Side-chain swaps in an antibody Fv against a DUF2249 protein

The target was a DUF2249 domain-containing protein from Bacillales.

Target sequence: MTNYAATVIVTEYPPHLKHKAIFETFKKLQPSEAMLIVNDHDPIPLRYQLDSMYENKFDWEYIEQGPDVFQIKIEKI

Starting Fv, numbered sequentially along each chain: VH: QVQLVQSGAEVKKPGASVKVSCKAFGYTFTYDIIHWVRQAPGQGLEWVGWIITLDGKTNYAQKFQGRVTMTRDTSISTAYMELSRLRSDDTAVYYCARMGWLDIDSIIWGQGTMVTVSS VL: DIQMTQSPSSVSASVGDRVTIACRASESVGTNLNWYQQRPGKAPQLLIYAASKLGSGVPSRFSGSGSGTDFTLTINSLQPEDFATYYCQQIKKPPLTFGGGTKLEIK

A model of the two together, with the target as the first chain:
Amino acid sequence: MTNYAATVIVTEYPPHLKHKAIFETFKKLQPSEAMLIVNDHDPIPLRYQLDSMYENKFDWEYIEQGPDVFQIKIEKI
Amino acid sequence: QVQLVQSGAEVKKPGASVKVSCKAFGYTFTYDIIHWVRQAPGQGLEWVGWIITLDGKTNYAQKFQGRVTMTRDTSISTAYMELSRLRSDDTAVYYCARMGWLDIDSIIWGQGTMVTVSS
Amino acid sequence: DIQMTQSPSSVSASVGDRVTIACRASESVGTNLNWYQQRPGKAPQLLIYAASKLGSGVPSRFSGSGSGTDFTLTINSLQPEDFATYYCQQIKKPPLTFGGGTKLEIK
Repeated sequence: MTNYAATVIVTEYPPHLKHKAIFETFKKLQPSEAMLIVNDHDPIPLRYQLDSMYENKFDWEYIEQGPDVFQIKIEKI
Repeated sequence: QVQLVQSGAEVKKPGASVKVSCKAFGYTFTYDIIHWVRQAPGQGLEWVGWIITLDGKTNYAQKFQGRVTMTRDTSISTAYMELSRLRSDDTAVYYCARMGWLDIDSIIWGQGTMVTVSS
Repeated sequence: DIQMTQSPSSVSASVGDRVTIACRASESVGTNLNWYQQRPGKAPQLLIYAASKLGSGVPSRFSGSGSGTDFTLTINSLQPEDFATYYCQQIKKPPLTFGGGTKLEIK
């Protein structure tokens, strides 16, 4: 079950819309659904924000870990 | 365009408290992590803590736990750091910084606020 | 806590020189390392993020390399405006600790 309900290619968004795109996508996920984040660096600040807001409500899995492309699976619990 | 503007310099006596403000301009404040960093005269940078503006949750360096309080008011795009029971070794410039958006170049620092603690 | 050790603590150099500054973490931070420049009397400014990526508007004479625990900032062809103090910072996990700084002085 590796189909993603959504994919957010972060580098395709203007800076001021990146957080909104990711957070609104995450809010729309149903339990057991996952989204894929594609970024050009480790989006560790996003991890901090998700940990703060949604502790124990998501899983974070690196699909690709750079150096030039990071892909992260975020699954809603 | 994007700018953090801090409150002015403060002179305090030992045992007092200080509250430094950090107002954001030119962007939506809601999706930030605001860091507070201090620098004693002639010394390096020291991380004090952060506040996540979306939910107001904080993380403080152990050294400041129990003496620092970070808050924000999203209606005026402003973060605050309050440090209590001041001592002379709290004399420093206190910086706020917007850190770590997903954007590759979004780390912006305020101009700093000098806090002097002397008897 | 992740300790960040920076070396050297100071360096004297001439315009046109190449300068290399090292930063070591006490445990792996992956590529979650930033470099900052602080000119005298000014706030720090981002130079390098993600260990090797240039911040916006940063001249190409600056470069960063490394991953894990060992990191390097290189300034090629030093310019007069580069005389400043340089700090590394890990952003892998709180507390988000800084290196002790490297003061770059004109010879």

All structures and effects on binding described here were predicted by a model, not measured in a laboratory.

(1) The first mutant was heavy Tyr31→Asp/Trp101→Gln. Both original rings lay against target His19, and the Tyr31 backbone hydrogen-bonded to target Gln49. Were the binder to take on these swaps, the predicted result would be improved binding, and the mutant became the incumbent. Both new residues still touched His19, while Asp31 hydrogen-bonded to it and Gln101 to Gln49. Polar partners probably suited these polar target residues, though neither swap was tested alone.

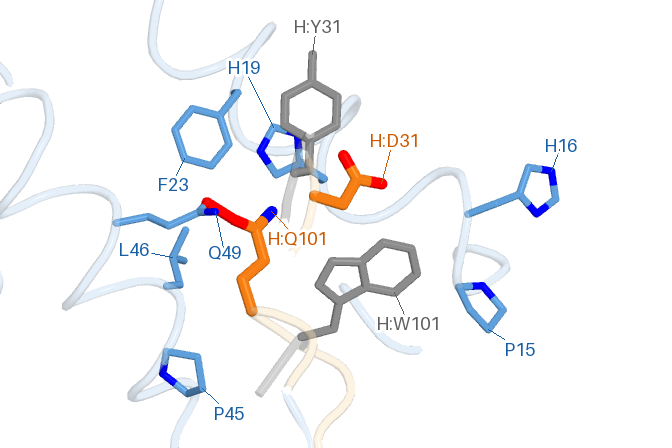
Heavy Tyr31→Asp/Trp101→Gln near target His19 and Gln49, with old side chains gray, new ones orange and target residues blue. Dashes in these pictures mark polar contacts in a single prediction; a bond that most other predictions lack is treated as absent in the text.

(2) Heavy Asp55→Asn/light Lys92→Arg changed an aspartate that hydrogen-bonded to target Ser52 and touched Met53, and a lysine whose backbone bonded to target Tyr48. When assessed, this mutant was predicted to bind about as strongly as the incumbent, which stayed. The Met53 contact lapsed but both bonds survived, suggesting that the aspartate's charge was dispensable.

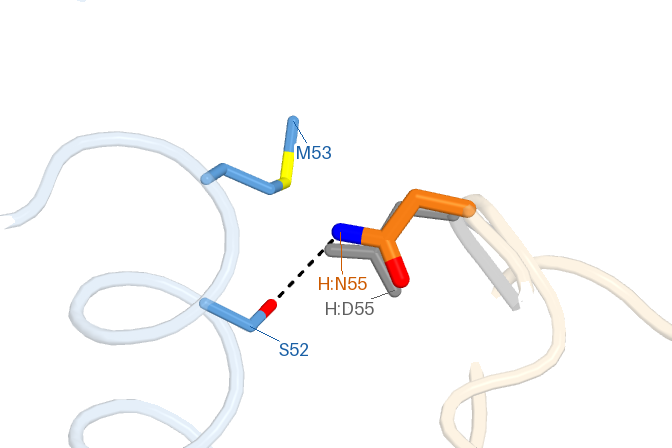
Heavy Asp55→Asn beside target Ser52 and Met53.

(3) In heavy Ile52→Asn/Leu102→Phe, the isoleucine had touched target Gln49, while the leucine had nestled among target Val10, Lys18, Ile22 and Leu46, its backbone bonded to His41. Following these swaps, modelled binding was weaker. Asn52 hydrogen-bonded to target Ser52, and Phe102 occupied the same patch without the His41 bond. Lost nonpolar contact at heavy 52 or extra bulk at heavy 102 could have been responsible.

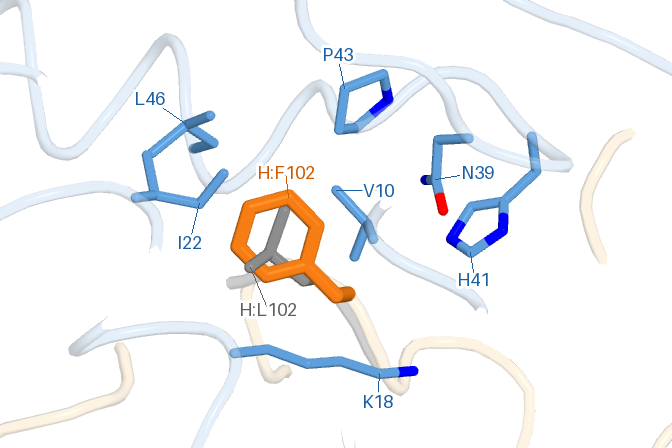
Heavy Leu102→Phe among target Val10, Lys18, Ile22 and Leu46.

(4) Heavy Ile52→Asn/Leu102→Tyr revisited the same contacts. This mutant showed greatly reduced predicted binding. Tyr102 reached target His19 but lost Val10 and the His41 bond, and heavy Asp31 no longer bonded to His19. Only a hydroxyl distinguished this mutant from the previous one, suggesting that the largely hydrophobic patch accommodated it poorly.

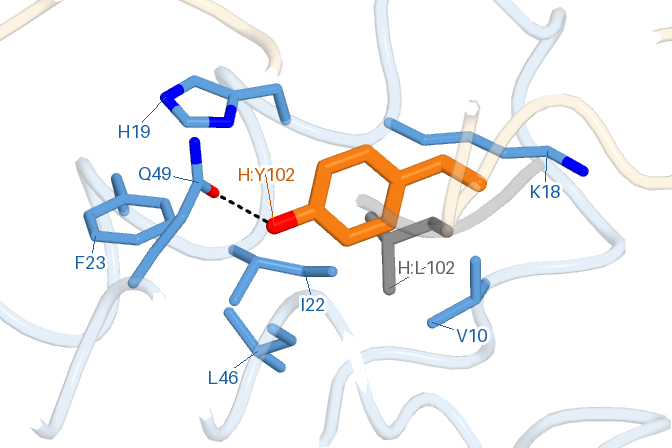
Heavy Leu102→Tyr among target Lys18, His19, Ile22 and Leu46.

(5) Heavy Gln101→Phe/light Lys92→Arg replaced the glutamine contacting target His19 and Gln49, and the lysine bonded to target Tyr48. With these swaps, no appreciable change in binding would be expected, so the incumbent stood. Phe101 additionally reached target Lys18, Ile22, Phe23 and Leu46, but forfeiting the Gln49 hydrogen bond may have offset that wider contact.

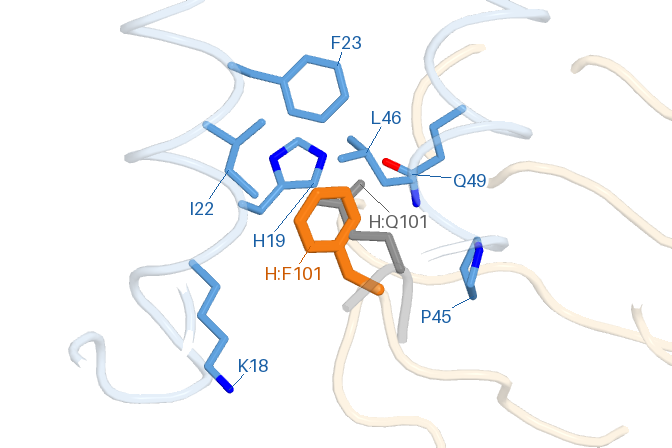
Heavy Gln101→Phe near target His19, Phe23, Leu46 and Gln49.

(6) Heavy Asp31→Leu/light Asn32→Tyr altered the hydrogen-bond partners of target His19 and Asp42, respectively. On assessment, the mutant was predicted to bind far less strongly than the incumbent. No reliable arrangement of the complex emerged, so its contacts could not be read. Leucine's side chain cannot hydrogen-bond and tyrosine is much larger than asparagine, so either swap might have disrupted a polar anchor.

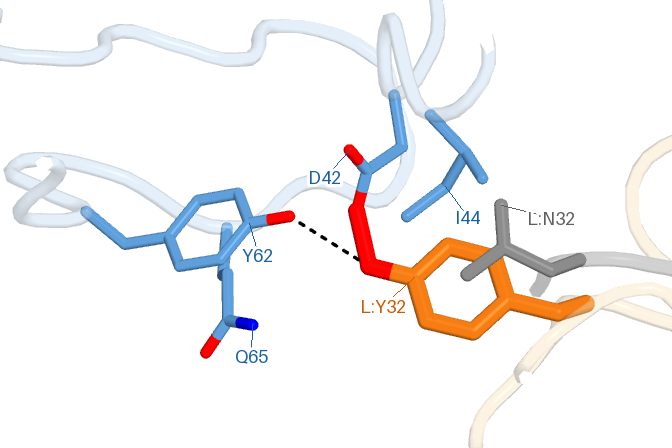
Light Asn32→Tyr with target Asp42 and Ile44.

(7) In heavy Leu54→Ile/Gln101→Val, the leucine had rested on target Met53, and the glutamine on target His19 and Gln49. Following the swaps, the Fv bound more strongly in the model and became the incumbent. Ile54 retained Met53, while Val101 gave up the Gln49 hydrogen bond, kept both neighbours and added target Leu46. A compact nonpolar residue plausibly fitted well here, although Ile54 may also have contributed.

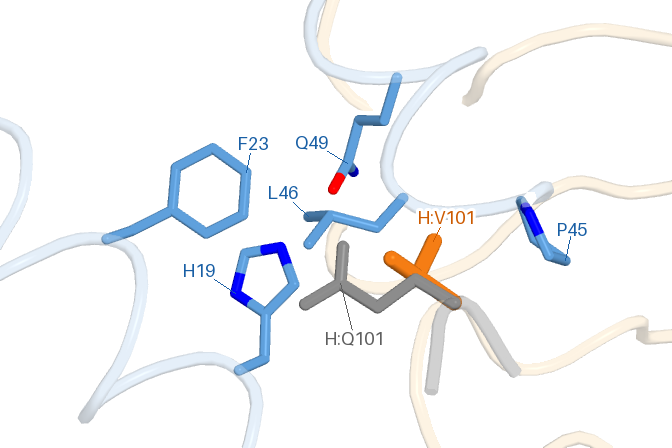
Heavy Gln101→Val near target His19, Leu46 and Gln49.

(8) Light Thr31→Val/Pro94→Tyr changed a threonine that grazed target Phe70 and a proline lying against target Tyr48. The mutant showed sharply reduced computed binding. Val31 met Phe70 more fully and Tyr94 still touched Tyr48, while heavy Val101 lost target Gln49 and light Lys53 traded target His41 for a salt bridge to Asp68. These shifts hardly explained so large a drop; the rigid proline may have shaped its loop.

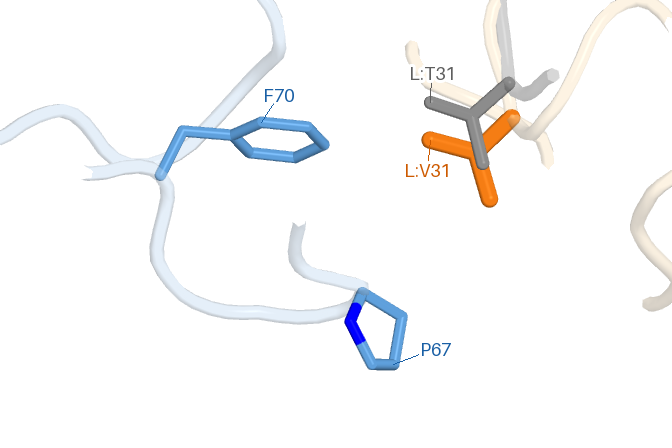
Light Thr31→Val beside target Pro67 and Phe70.

(9) Heavy Lys57→Asn/Met99→Leu replaced a lysine bonded to the backbone of target Ser52 and a methionine touching target Pro45. Were the binder to adopt both, predicted binding would remain about the same, and neither was kept. Asn57 also bonded to Ser52, perhaps standing in for the lysine, whereas Leu99 made no lasting contact.

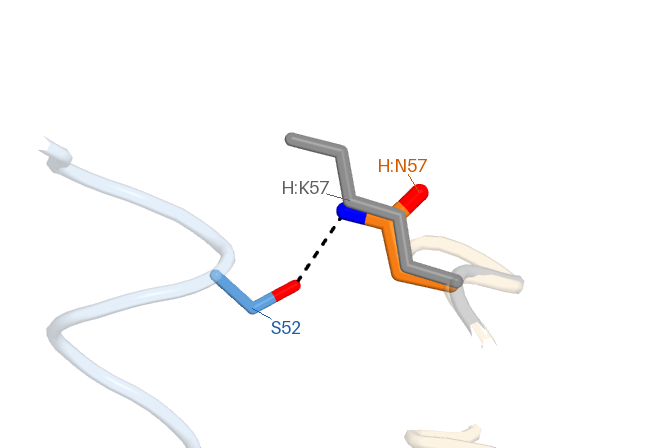
Heavy Lys57→Asn beside target Ser52.

(10) Heavy Asp55→Thr/light Lys92→Arg changed residues hydrogen-bonded to target Ser52 and Tyr48, respectively. When assessed, the mutant was predicted to bind more strongly than the incumbent, which it replaced. Both bonds persisted, and Thr55 also settled against Ser52 and target Met53. Threonine, offering a methyl group beside its hydroxyl, was the likelier contributor, since the earlier mutants carrying light Arg92 had brought no gain.

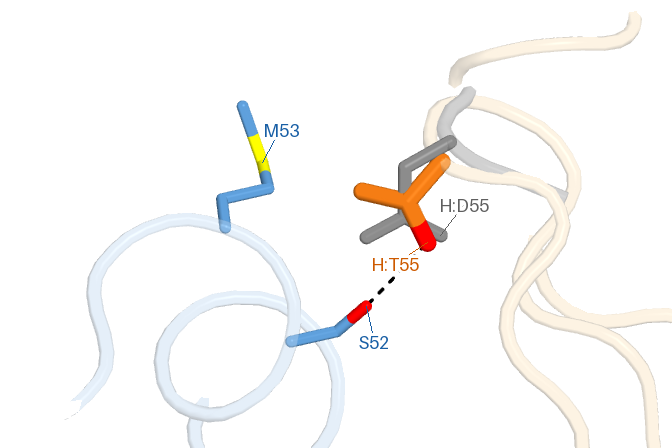
Heavy Asp55→Thr beside target Ser52 and Met53.

(11) In heavy Ile52→Thr/Asp103→Lys, the isoleucine had contacted target Gln49 and Ser52, and the aspartate had only brushed target Pro15. Following these swaps, modelled binding weakened. Lys103 leaned on Pro15, but Thr52 lost Gln49, heavy Ile33 lost target Pro45 and Tyr48, and heavy Asp31 lost its bond to target His19. Either the smaller side chain or the charge reversal may have unsettled the neighbouring loop.

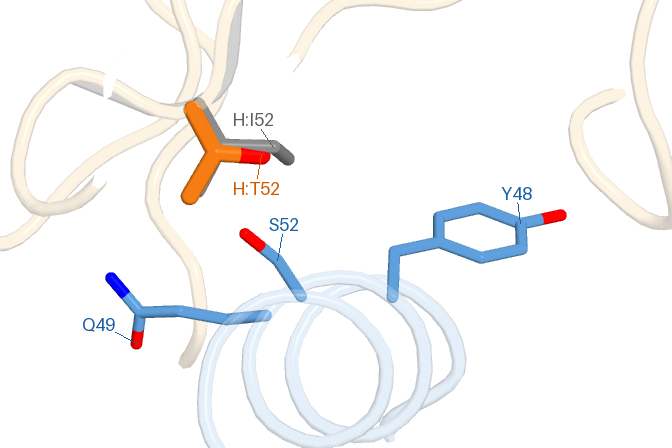
Heavy Ile52→Thr near target Tyr48, Gln49 and Ser52.

(12) Heavy Thr55→Val/light Arg92→Gly exchanged the threonine at target Ser52 and Met53, and the arginine at target Tyr48. The mutant showed essentially unchanged predicted binding and was set aside. Val55 touched both neighbours without a hydrogen bond, suggesting that the hydroxyl was not essential. Gly92 preserved the Tyr48 bond, which required only backbone atoms.

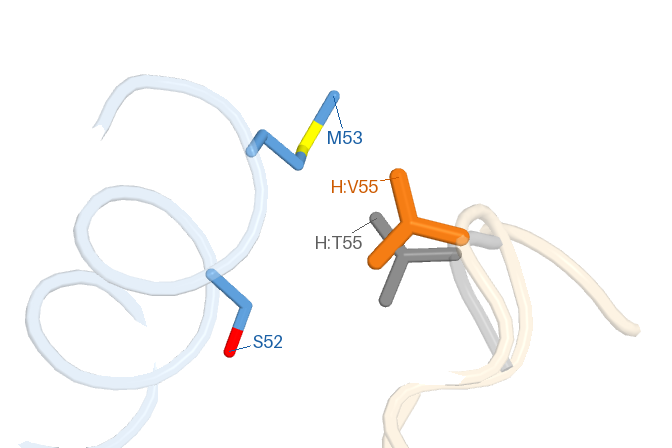
Heavy Thr55→Val beside target Ser52 and Met53.

(13) Heavy Met99→Thr/light Tyr49→Trp altered residues resting on target Pro45 and His41, respectively. Were the binder to carry this pair, the expected result would be weaker binding. Trp49 retained His41, but Thr99 scarcely reached Pro45, heavy Val101 lost target His19, and heavy Asp31 lost its backbone bond to target Gln49. A new salt bridge from heavy Asp103 to target Lys18 apparently did not compensate.

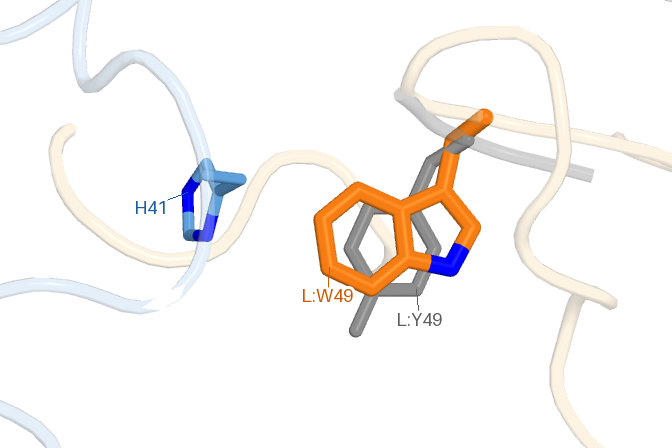
Light Tyr49→Trp beside target His41.

(14) Light Thr31→Gln/Tyr49→Phe changed the threonine skimming target Phe70 and the framework tyrosine against target His41. On assessment, computed binding roughly matched that of the incumbent, which remained. Gln31 contacted Phe70 and bonded to the backbone of target Pro67, without evident benefit. Phe49 kept His41, implying that the ring sufficed.

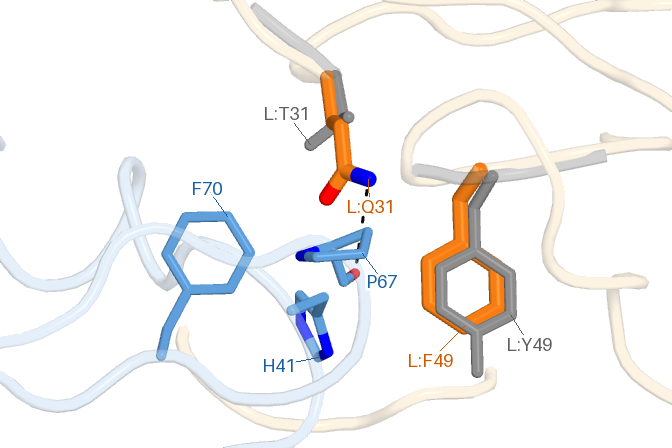
Light Thr31→Gln/Tyr49→Phe with target His41, Pro67 and Phe70.

(15) In heavy Trp50→Tyr/Ile52→Val, the tryptophan had lain against target Tyr48, and the isoleucine against target Gln49 and Ser52. Following the swaps, the Fv was predicted to bind more weakly. The same partners were retained, so the contacts offered no explanation; the smaller side chains may simply have buried less surface.

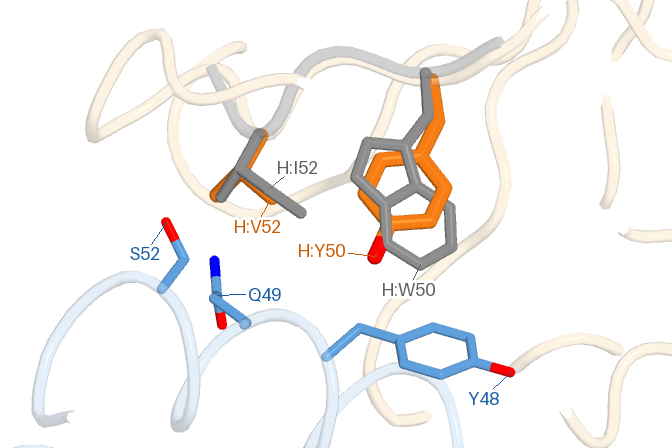
Heavy Trp50→Tyr/Ile52→Val near target Tyr48, Gln49 and Ser52.

(16) Heavy Asp32→Ser/Thr55→Asn replaced an aspartate at the fringe of target Gln49 and the threonine contacting target Ser52 and Met53. The mutant showed about the same modelled binding and was not retained. Ser32 had no stable partner, while Asn55 left Met53 but bonded to both the side chain and backbone of Ser52. Asparagine had now matched both aspartate and threonine in paired swaps, so any preference at heavy 55 was probably modest or dependent on context.

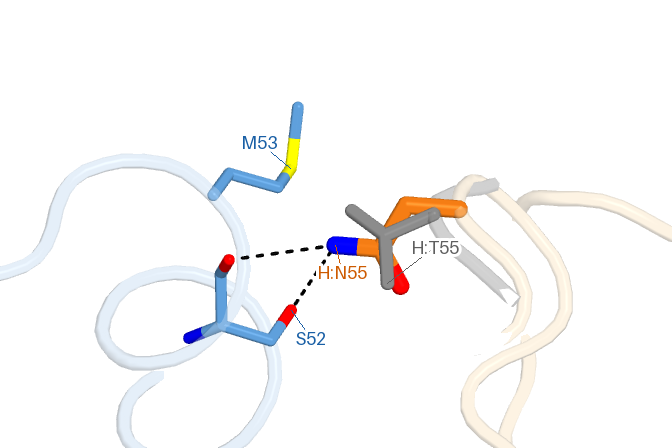
Heavy Thr55→Asn beside target Ser52 and Met53.

(17) Heavy Thr30→Ile/Ile33→Val changed a threonine that grazed target Gln49 and an isoleucine touching target Pro45 and Tyr48. Were both introduced, the predicted result would be reduced binding. Ile30 remained marginal, whereas Val33 held neither partner and heavy Val101 also lost Pro45. The shorter reach of valine at heavy 33 was the likelier cause.

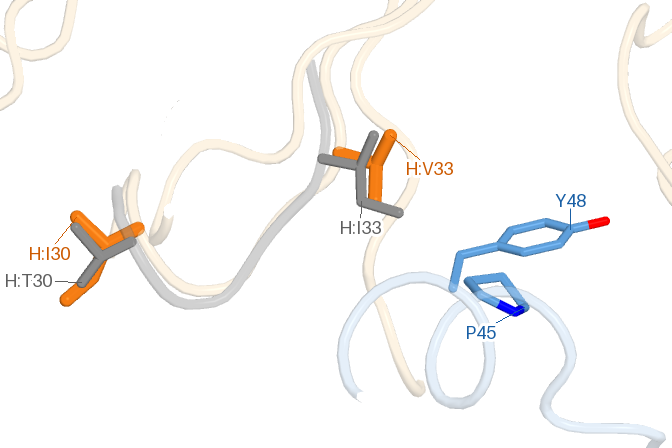
Heavy Thr30→Ile/Ile33→Val with target Pro45 and Tyr48.

The best design was mutant 10, whose predicted binding far exceeded that of the starting Fv. It had accumulated heavy Tyr31→Asp/Leu54→Ile/Asp55→Thr/Trp101→Val and light Lys92→Arg, and its interface was modelled with confidence.

Final sequence: VH: QVQLVQSGAEVKKPGASVKVSCKAFGYTFTDDIIHWVRQAPGQGLEWVGWIITITGKTNYAQKFQGRVTMTRDTSISTAYMELSRLRSDDTAVYYCARMGVLDIDSIIWGQGTMVTVSS VL: DIQMTQSPSSVSASVGDRVTIACRASESVGTNLNWYQQRPGKAPQLLIYAASKLGSGVPSRFSGSGSGTDFTLTINSLQPEDFATYYCQQIRKPPLTFGGGTKLEIK

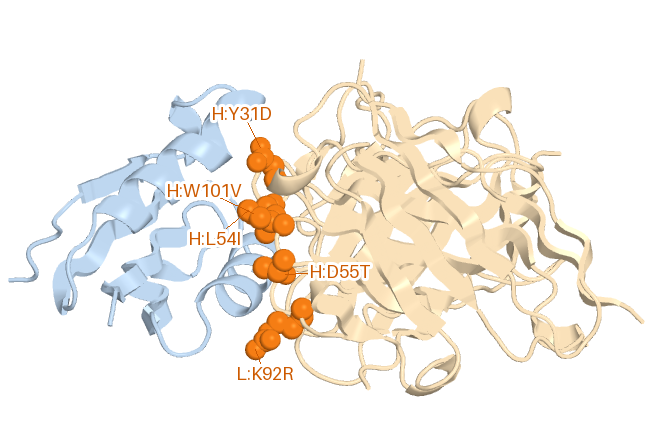
The final complex, with the target pale blue, the binder pale orange and side chains differing from the start as orange spheres.

Although paired swaps left individual contributions uncertain, the predictions favored closely fitted nonpolar side chains against the target's helices. These were valine at heavy 101 and leucine at heavy 102 near target His19 and Leu46, and isoleucines at heavy 33, 52 and 54 along the helix spanning target Pro45 to Met53. Heavy Trp50 and light Pro94 flanked target Tyr48. The favored polar partners were heavy Asp31 for target His19 and light Asn32 for target Asp42.

Threonine or valine served at heavy 55, with asparagine tolerated, and tyrosine or phenylalanine at light 49 suited target His41. Light 91 to 93 held target Tyr48 through backbone bonds, leaving the side chain at light 92 free to vary. The predictions argued against aromatic rings at heavy 102, especially tyrosine, against smaller residues at heavy 33, 50 or 52, and against giving up light Pro94 or the polar partners of target His19 and Asp42.